Nanobody variants against an ATP cone domain-containing protein

The target is an ATP cone domain-containing protein from Eubacteriales: KRFTNYEKVETVPLVVIKKDNNREPYDRNKIQDGILRSCHKRPVSVNTMTRIVDEIETRIFNMDEKETPTTIIGEMVMDKLKDVDAVVYVRFA

The starting nanobody, numbered sequentially along its chain: DVQLQASGGGSVQAGGSLRLSCVASQNLSSSTIMGWYRQVPGSQRERVALIARRVTDYAGSVEGRFTISRDNAKNSIYLQMNNLKPEDSAVYYCRAFLDTNYWGQGTQVTVSS

Co-folded model of the target and the binder:
Amino acid sequence: KRFTNYEKVETVPLVVIKKDNNREPYDRNKIQDGILRSCHKRPVSVNTMTRIVDEIETRIFNMDEKETPTTIIGEMVMDKLKDVDAVVYVRFA
Amino acid sequence: DVQLQASGGGSVQAGGSLRLSCVASQNLSSSTIMGWYRQVPGSQRERVALIARRVTDYAGSVEGRFTISRDNAKNSIYLQMNNLKPEDSAVYYCRAFLDTNYWGQGTQVTVSS
């Protein structure tokens, strides 16, 4: 994968709190994969998907929290997808 | 520039209840994530509750006793605190997650044995 965020090469890892209270490292690819699956056969470009993931990642890190619940991250994604494509939004939920 | 004003703190006996309010100076979207945090002197500020459009999240120590809610018409969030314990004594702050993080001024909660 190409490096599109050179100015963030030292991105500080954060922990995500799953619904079962288990903790795992933040993984941008899980967000990206979820969005990609929801966009199957929809008119959403790769550039648009990348921009969405970048914006969500920025919001997560701007929370300045060591641990963030996955349900809160999910809300960020759902709110963004609702503005992009109604079918993608429904599929993601 | 958004200003948050927290209120509703006070002194109460253990087992009692208080309701905190936080009013924003501007209309905030119902999708804006907001929350309540608390801090005792000498400790880091800890997250108590978060609210998003469709979900809430609570610290384990307050789950079942505290309820966060939102009234979009009043640009406000609330924290209903029931069955209060002395360890809940702290300065409580509200927070909004927008383009940057906005914090309210704290409101003191003191729970006596």

All structures and binding effects described here are computed predictions, and none is a laboratory measurement.

1. I33V shortens the binder's Ile33, a CDR1 residue resting against the target's Met76. The variant comes out far behind the baseline, here the starting design, in the prediction. No reliable pose emerges; valine may be too short to maintain the hydrophobic contact.

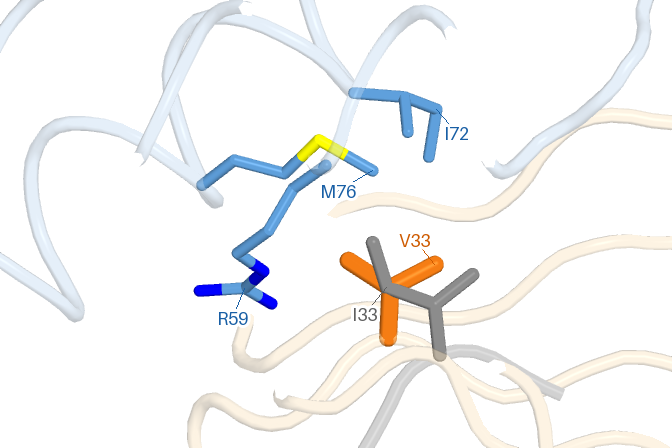
I33V near Arg59, Ile72 and Met76, with the old side chain gray, the new one orange and target residues blue. These views use one predicted model apiece and draw its polar contacts as dashes; the discussion ignores those that don't recur across predictions.

2. A52H puts a ring at CDR2's Ala52, which lies against the target's Glu75. Predicted affinity falls sharply. The complex cannot be modelled with confidence, perhaps because a rigid ring fits poorly so close to the target helix.

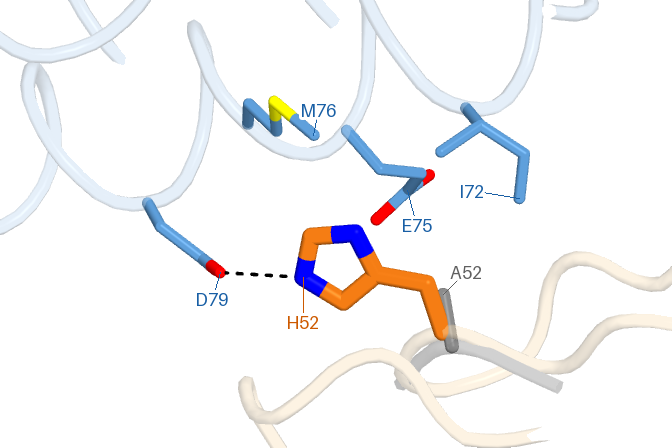
A52H with the target's Ile72, Glu75, Met76 and Asp79.

3. R54E reverses the charge of CDR2's Arg54, which forms salt bridges to the target's Glu75 and Asp79, hydrogen-bonds to Glu75 through its backbone and touches Met78. The replacement is computed to be unfavorable. The pose is uncertain, but repulsion between neighboring carboxylates is a plausible cause.

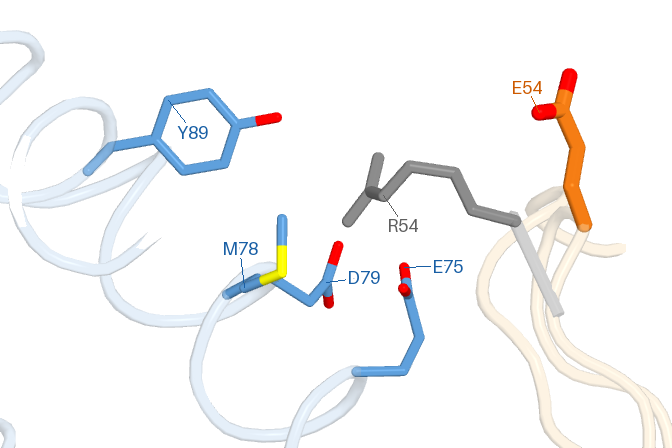
R54E with the target's Glu75, Met78, Asp79 and Tyr89.

4. S31R enlarges CDR1's Ser31, which only grazes the target's Arg59 and Asp79. This variant ranks much lower and has no dependable pose. A long, positive side chain might crowd the site or repel Arg59.

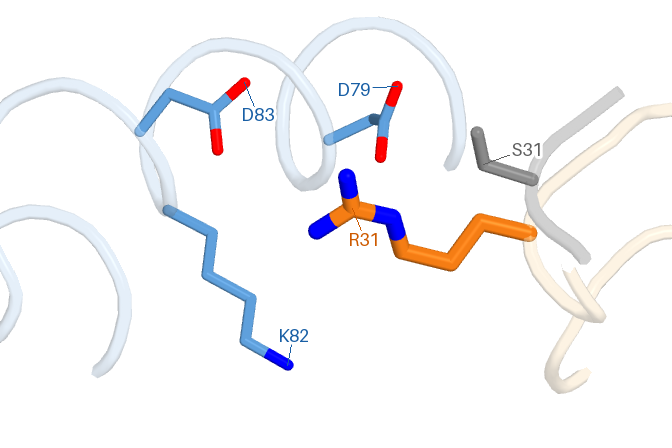
S31R with the target's Asp79, Lys82 and Asp83.

5. D57H replaces CDR2's Asp57, which sits against the target's Pro69. The variant is predicted to bind more tightly and becomes the baseline. His57 keeps the Pro69 contact and also reaches the target's Ile17. A largely neutral ring probably suits this nonpolar patch better than a carboxylate.

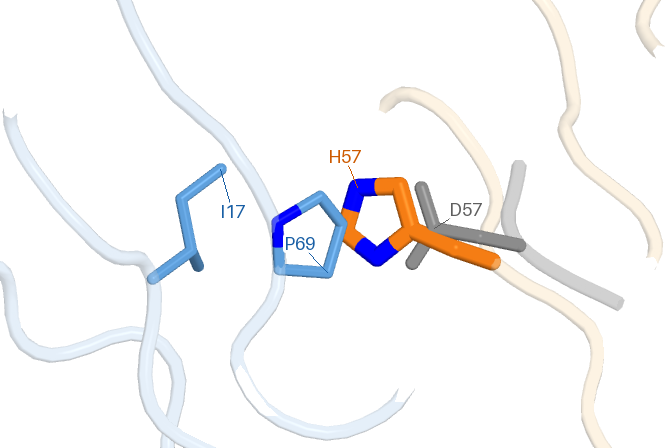
D57H with the target's Ile17 and Pro69.

6. F97M exchanges CDR3's Phe97, in contact with the target's Met63, for a flexible hydrophobic residue. Predicted affinity is about unchanged, and the baseline stays. Met97 also lies against Met63, suggesting that this contact does not require an aromatic ring.

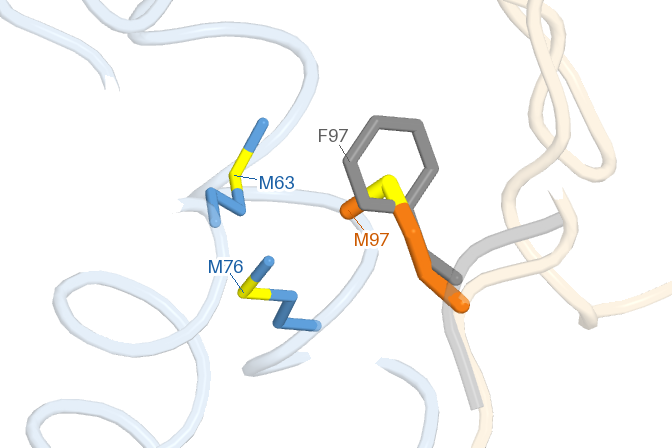
F97M with the target's Met63 and Met76.

7. F97R brings a positive charge to the same binder position beside the target's Met63. It is computed to be strongly unfavorable. Arg97 leaves Met63 for the target's Asn62, touching it and hydrogen-bonding to its backbone. The new bond apparently cannot make up for the lost packing.

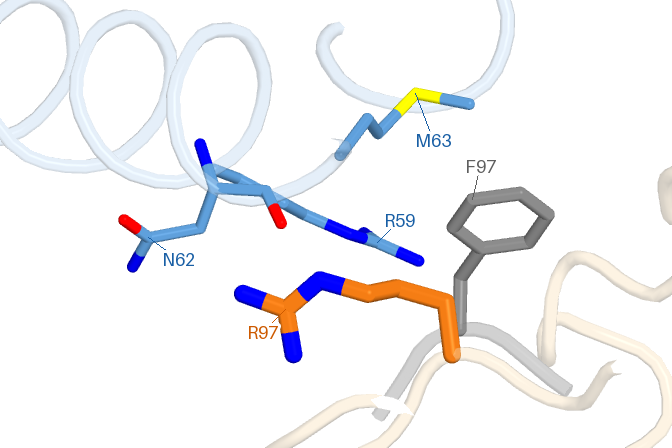
F97R with the target's Arg59, Asn62 and Met63.

8. A52R lengthens the binder's Ala52, next to the target's Glu75. The variant ranks level with the baseline and is not kept. Arg52 forms salt bridges to Glu75 and Asp79 and touches Met76, but the binder's Ile33 shifts from Met76 to Met63 and its Arg53 loses a backbone hydrogen bond to Glu75. Gains and losses may cancel.

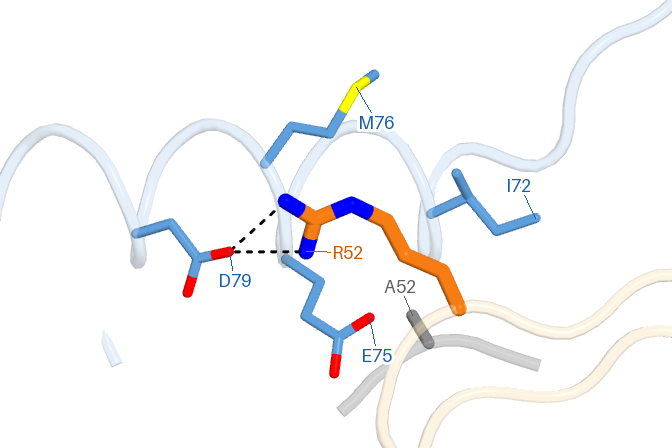
A52R with the target's Ile72, Glu75, Met76 and Asp79.

9. R54K retains the charge of the binder's Arg54, which in the current baseline rests on the target's Glu75, bonds to it through the backbone and hydrogen-bonds to Tyr89. Predicted affinity falls. Lys54 makes no lasting contact, so positive charge alone seems insufficient here.

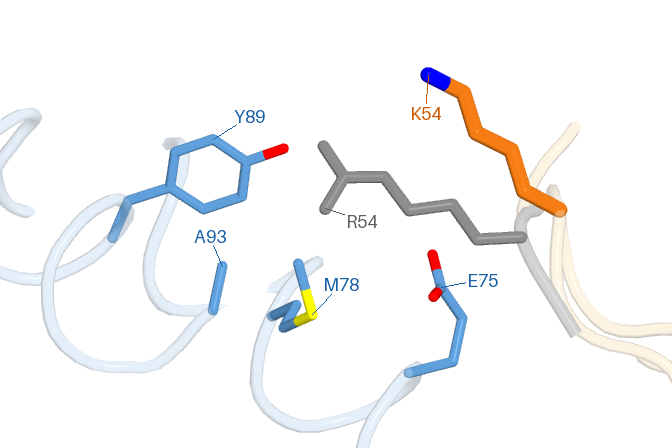
R54K with the target's Glu75, Met78, Tyr89 and Ala93.

10. R53L removes the charge of CDR2's Arg53, which sits near the target's like-charged Lys82 and makes a backbone hydrogen bond to Glu75. The prediction hardly moves, and Arg53 is retained. Leu53 keeps the backbone bond, while removing the potential repulsion brings no evident benefit.

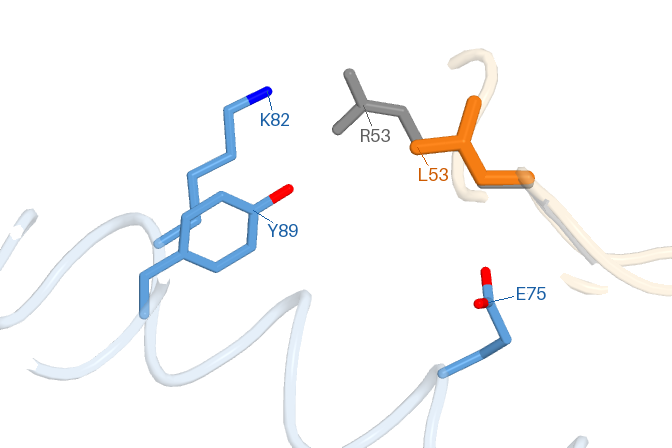
R53L with the target's Glu75, Lys82 and Tyr89.

11. R53K places a different positive side chain at this binder position by the target's Glu75 and Lys82. It ranks alongside the baseline, which stands. Lys53 preserves both the bond to Glu75 and the proximity to Lys82. The backbone probably matters more here than the side chain.

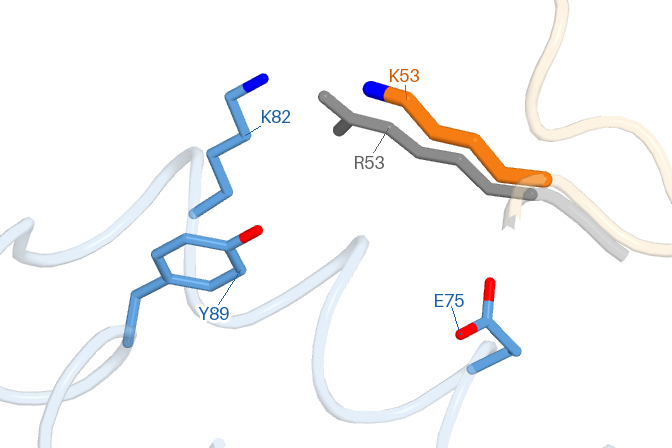
R53K with the target's Glu75, Lys82 and Tyr89.

12. S31V puts a small hydrophobic residue at the binder's Ser31, now just brushing the target's Asp79. The replacement is computed to be neutral and is set aside. Val31 has no persistent contact, but the binder's Thr32 engages Glu75 and hydrogen-bonds to Asp79, while its Leu50 leaves Pro69. Compact residues appear to be tolerated at position 31.

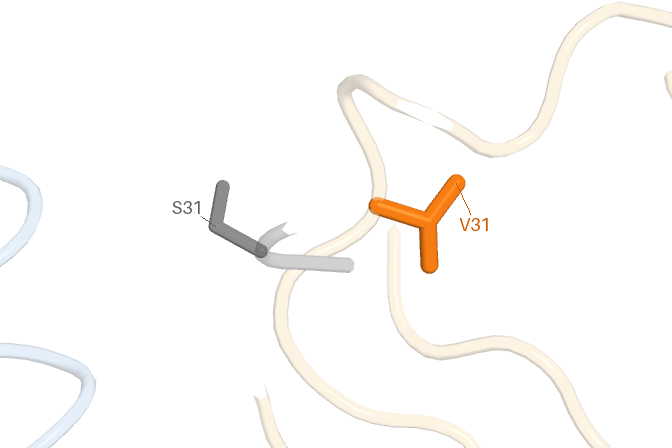
S31V, with the old binder laid onto the new pose and no target residue close enough to be drawn.

13. R54T substitutes a short polar side chain for the binder's Arg54, which contacts the target's Glu75 and Tyr89. The variant comes out even in the prediction and is not adopted. Thr54 loses Tyr89 but keeps the backbone bond to Glu75 and adds a side-chain hydrogen bond to it, as neighboring contacts rearrange. Holding Glu75 may be what separates arginine and threonine from lysine and glutamate.

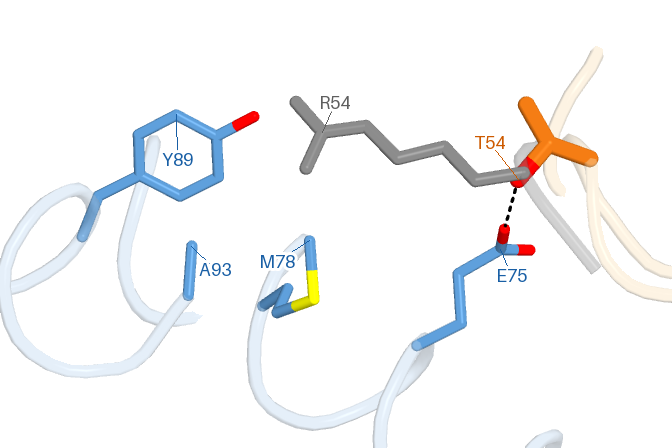
R54T with the target's Glu75, Met78, Tyr89 and Ala93.

14. L98Y changes CDR3's Leu98, which has no stable contact with the target. Predicted affinity rises, and this variant becomes the baseline, carrying D57H with it. Tyr98 lies against the target's Arg59 and makes a backbone hydrogen bond to it. The binder's Ser31 and Phe97 now engage Arg59 too, and its Leu50 reaches Met63. Aromatic rings pair well with arginine, which may help seat CDR1 and CDR3.

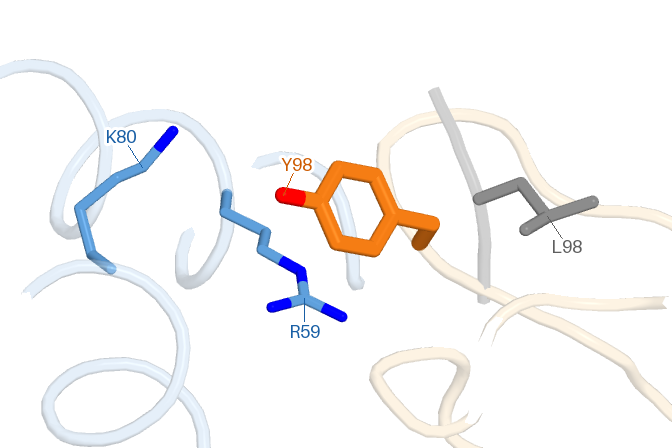
L98Y with the target's Arg59 and Lys80.

15. A52N introduces an amide at the binder's Ala52, against the target's Glu75. The variant is predicted to bind much more weakly. Asn52 still touches Glu75, but the binder's Arg53 and Arg54 lose their backbone bonds to it, and a salt bridge passes from Arg54 to Arg53. Asparagine may displace the loop without the compensation that arginine offers at position 52.

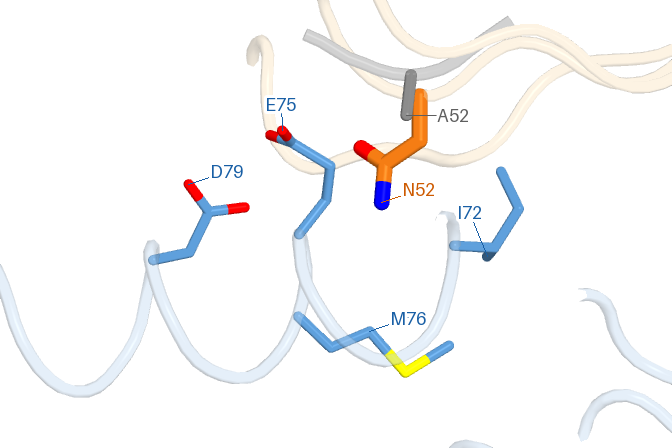
A52N with the target's Ile72, Glu75, Met76 and Asp79.

16. R95S shortens CDR3's Arg95, which forms a salt bridge to the target's Glu65, rests on Met63 and hydrogen-bonds to its backbone. This variant ranks lower. Ser95 holds none of these contacts, and the binder's Ser31 and Phe97 release Arg59 while its Leu50 leaves Met63. Arg95 probably anchors the surrounding interface.

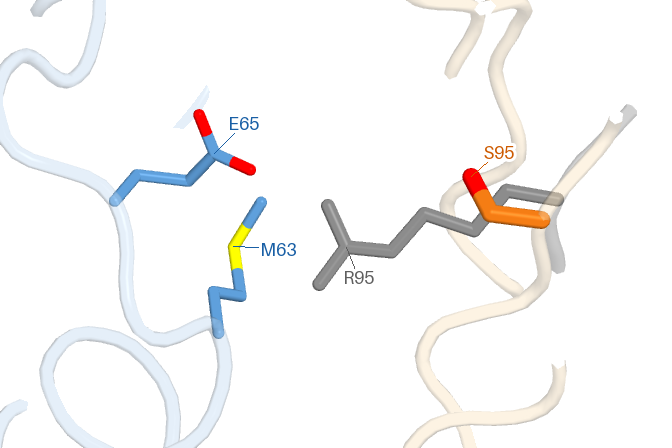
R95S with the target's Met63 and Glu65.

17. F97Q makes the binder's Phe97 polar where it now touches the target's Arg59, Asn62 and Met63. Predicted affinity holds steady, so the baseline remains. Gln97 stays against Met63 and hydrogen-bonds to Arg59, which may offset the loss of the ring's packing.

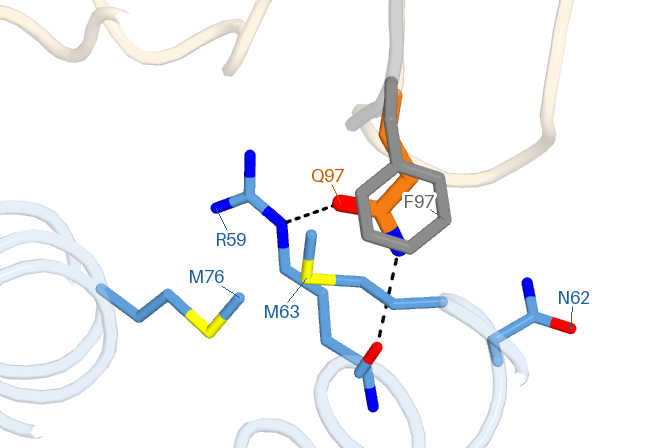
F97Q with the target's Arg59, Asn62, Met63 and Met76.

18. I33Y enlarges the binder's Ile33, beside the target's Met76. The replacement is computed to be highly unfavorable. Tyr33 touches Arg59, Ile72 and Met76 and hydrogen-bonds to Asp79 and the Met76 backbone. However, the binder's Ser31 and Arg53 lose their backbone bonds to Arg59 and Glu75, respectively, and its Leu50 loses Met63. The bulky ring seems to gain contacts by dislodging its neighbors.

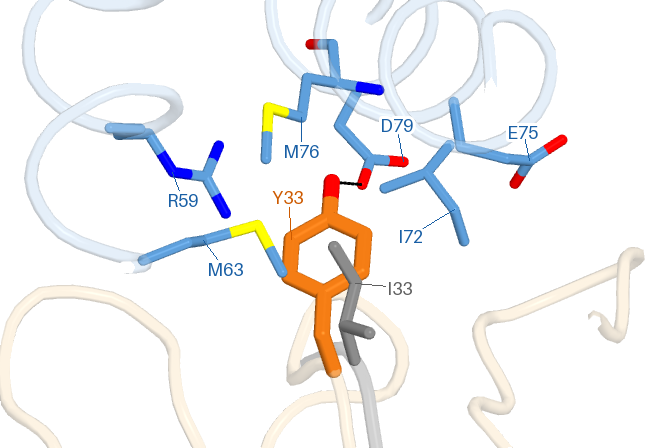
I33Y with the target's Arg59, Met63, Ile72, Glu75, Met76 and Asp79.

19. F97H puts a smaller, polar ring at the binder's Phe97, against the target's Arg59, Asn62 and Met63. The variant ranks about the same as the baseline and is not carried forward. His97 keeps these contacts and adds hydrogen bonds to Arg59, for no clear gain. Like methionine and glutamine, it preserves the Met63 contact, the likely requirement here.

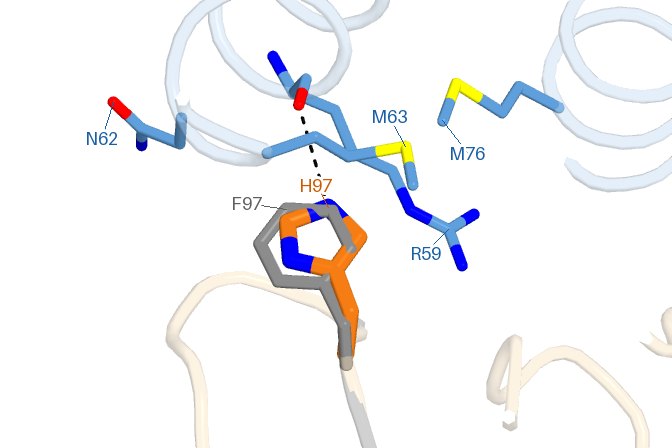
F97H with the target's Arg59, Asn62, Met63 and Met76.

The best design overall is D57H/L98Y, which ranks far higher than the start and has a confidently predicted interface: DVQLQASGGGSVQAGGSLRLSCVASQNLSSSTIMGWYRQVPGSQRERVALIARRVTHYAGSVEGRFTISRDNAKNSIYLQMNNLKPEDSAVYYCRAFYDTNYWGQGTQVTVSS

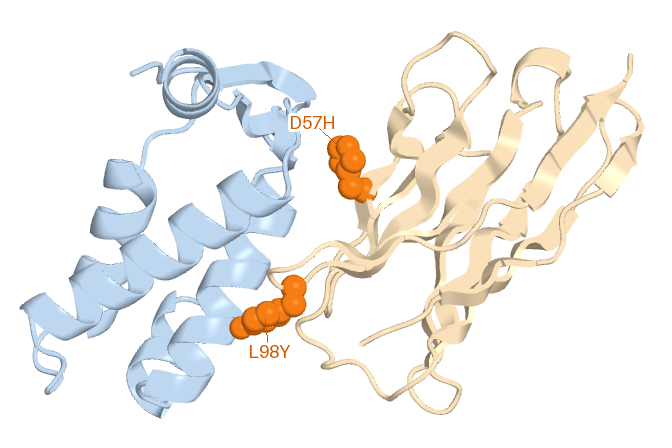
The final complex, with the target pale blue, the binder pale orange and the side chains at positions 57 and 98 as orange spheres.

Against this target, the predictions favor a binder that combines close nonpolar packing with polar anchors at the target's Glu65 and Glu75. They favor isoleucine at binder position 33, against Met76, and an uncharged residue at 97 that stays on Met63. Histidine is preferred to aspartate at 57, by Pro69, although its Ile17 contact is absent from the final model. Tyrosine is preferred to leucine at 98, where it engages Arg59.

The target's Glu65 is met by the binder's Arg95, which is costly to shorten, and by its framework residues Tyr37 and Arg47, which remain untested. The target's Glu75 is held by the backbone of binder positions 53 and 54. Position 53 accepts arginine, lysine or leucine, whereas 54 does best with arginine or threonine, and the adjacent 52 with alanine or arginine.

The predictions argue against valine or tyrosine at binder position 33, histidine or asparagine at 52, glutamate or lysine at 54, and arginine at 31 or 97. Added contacts appear to help only when the existing hold on the target survives.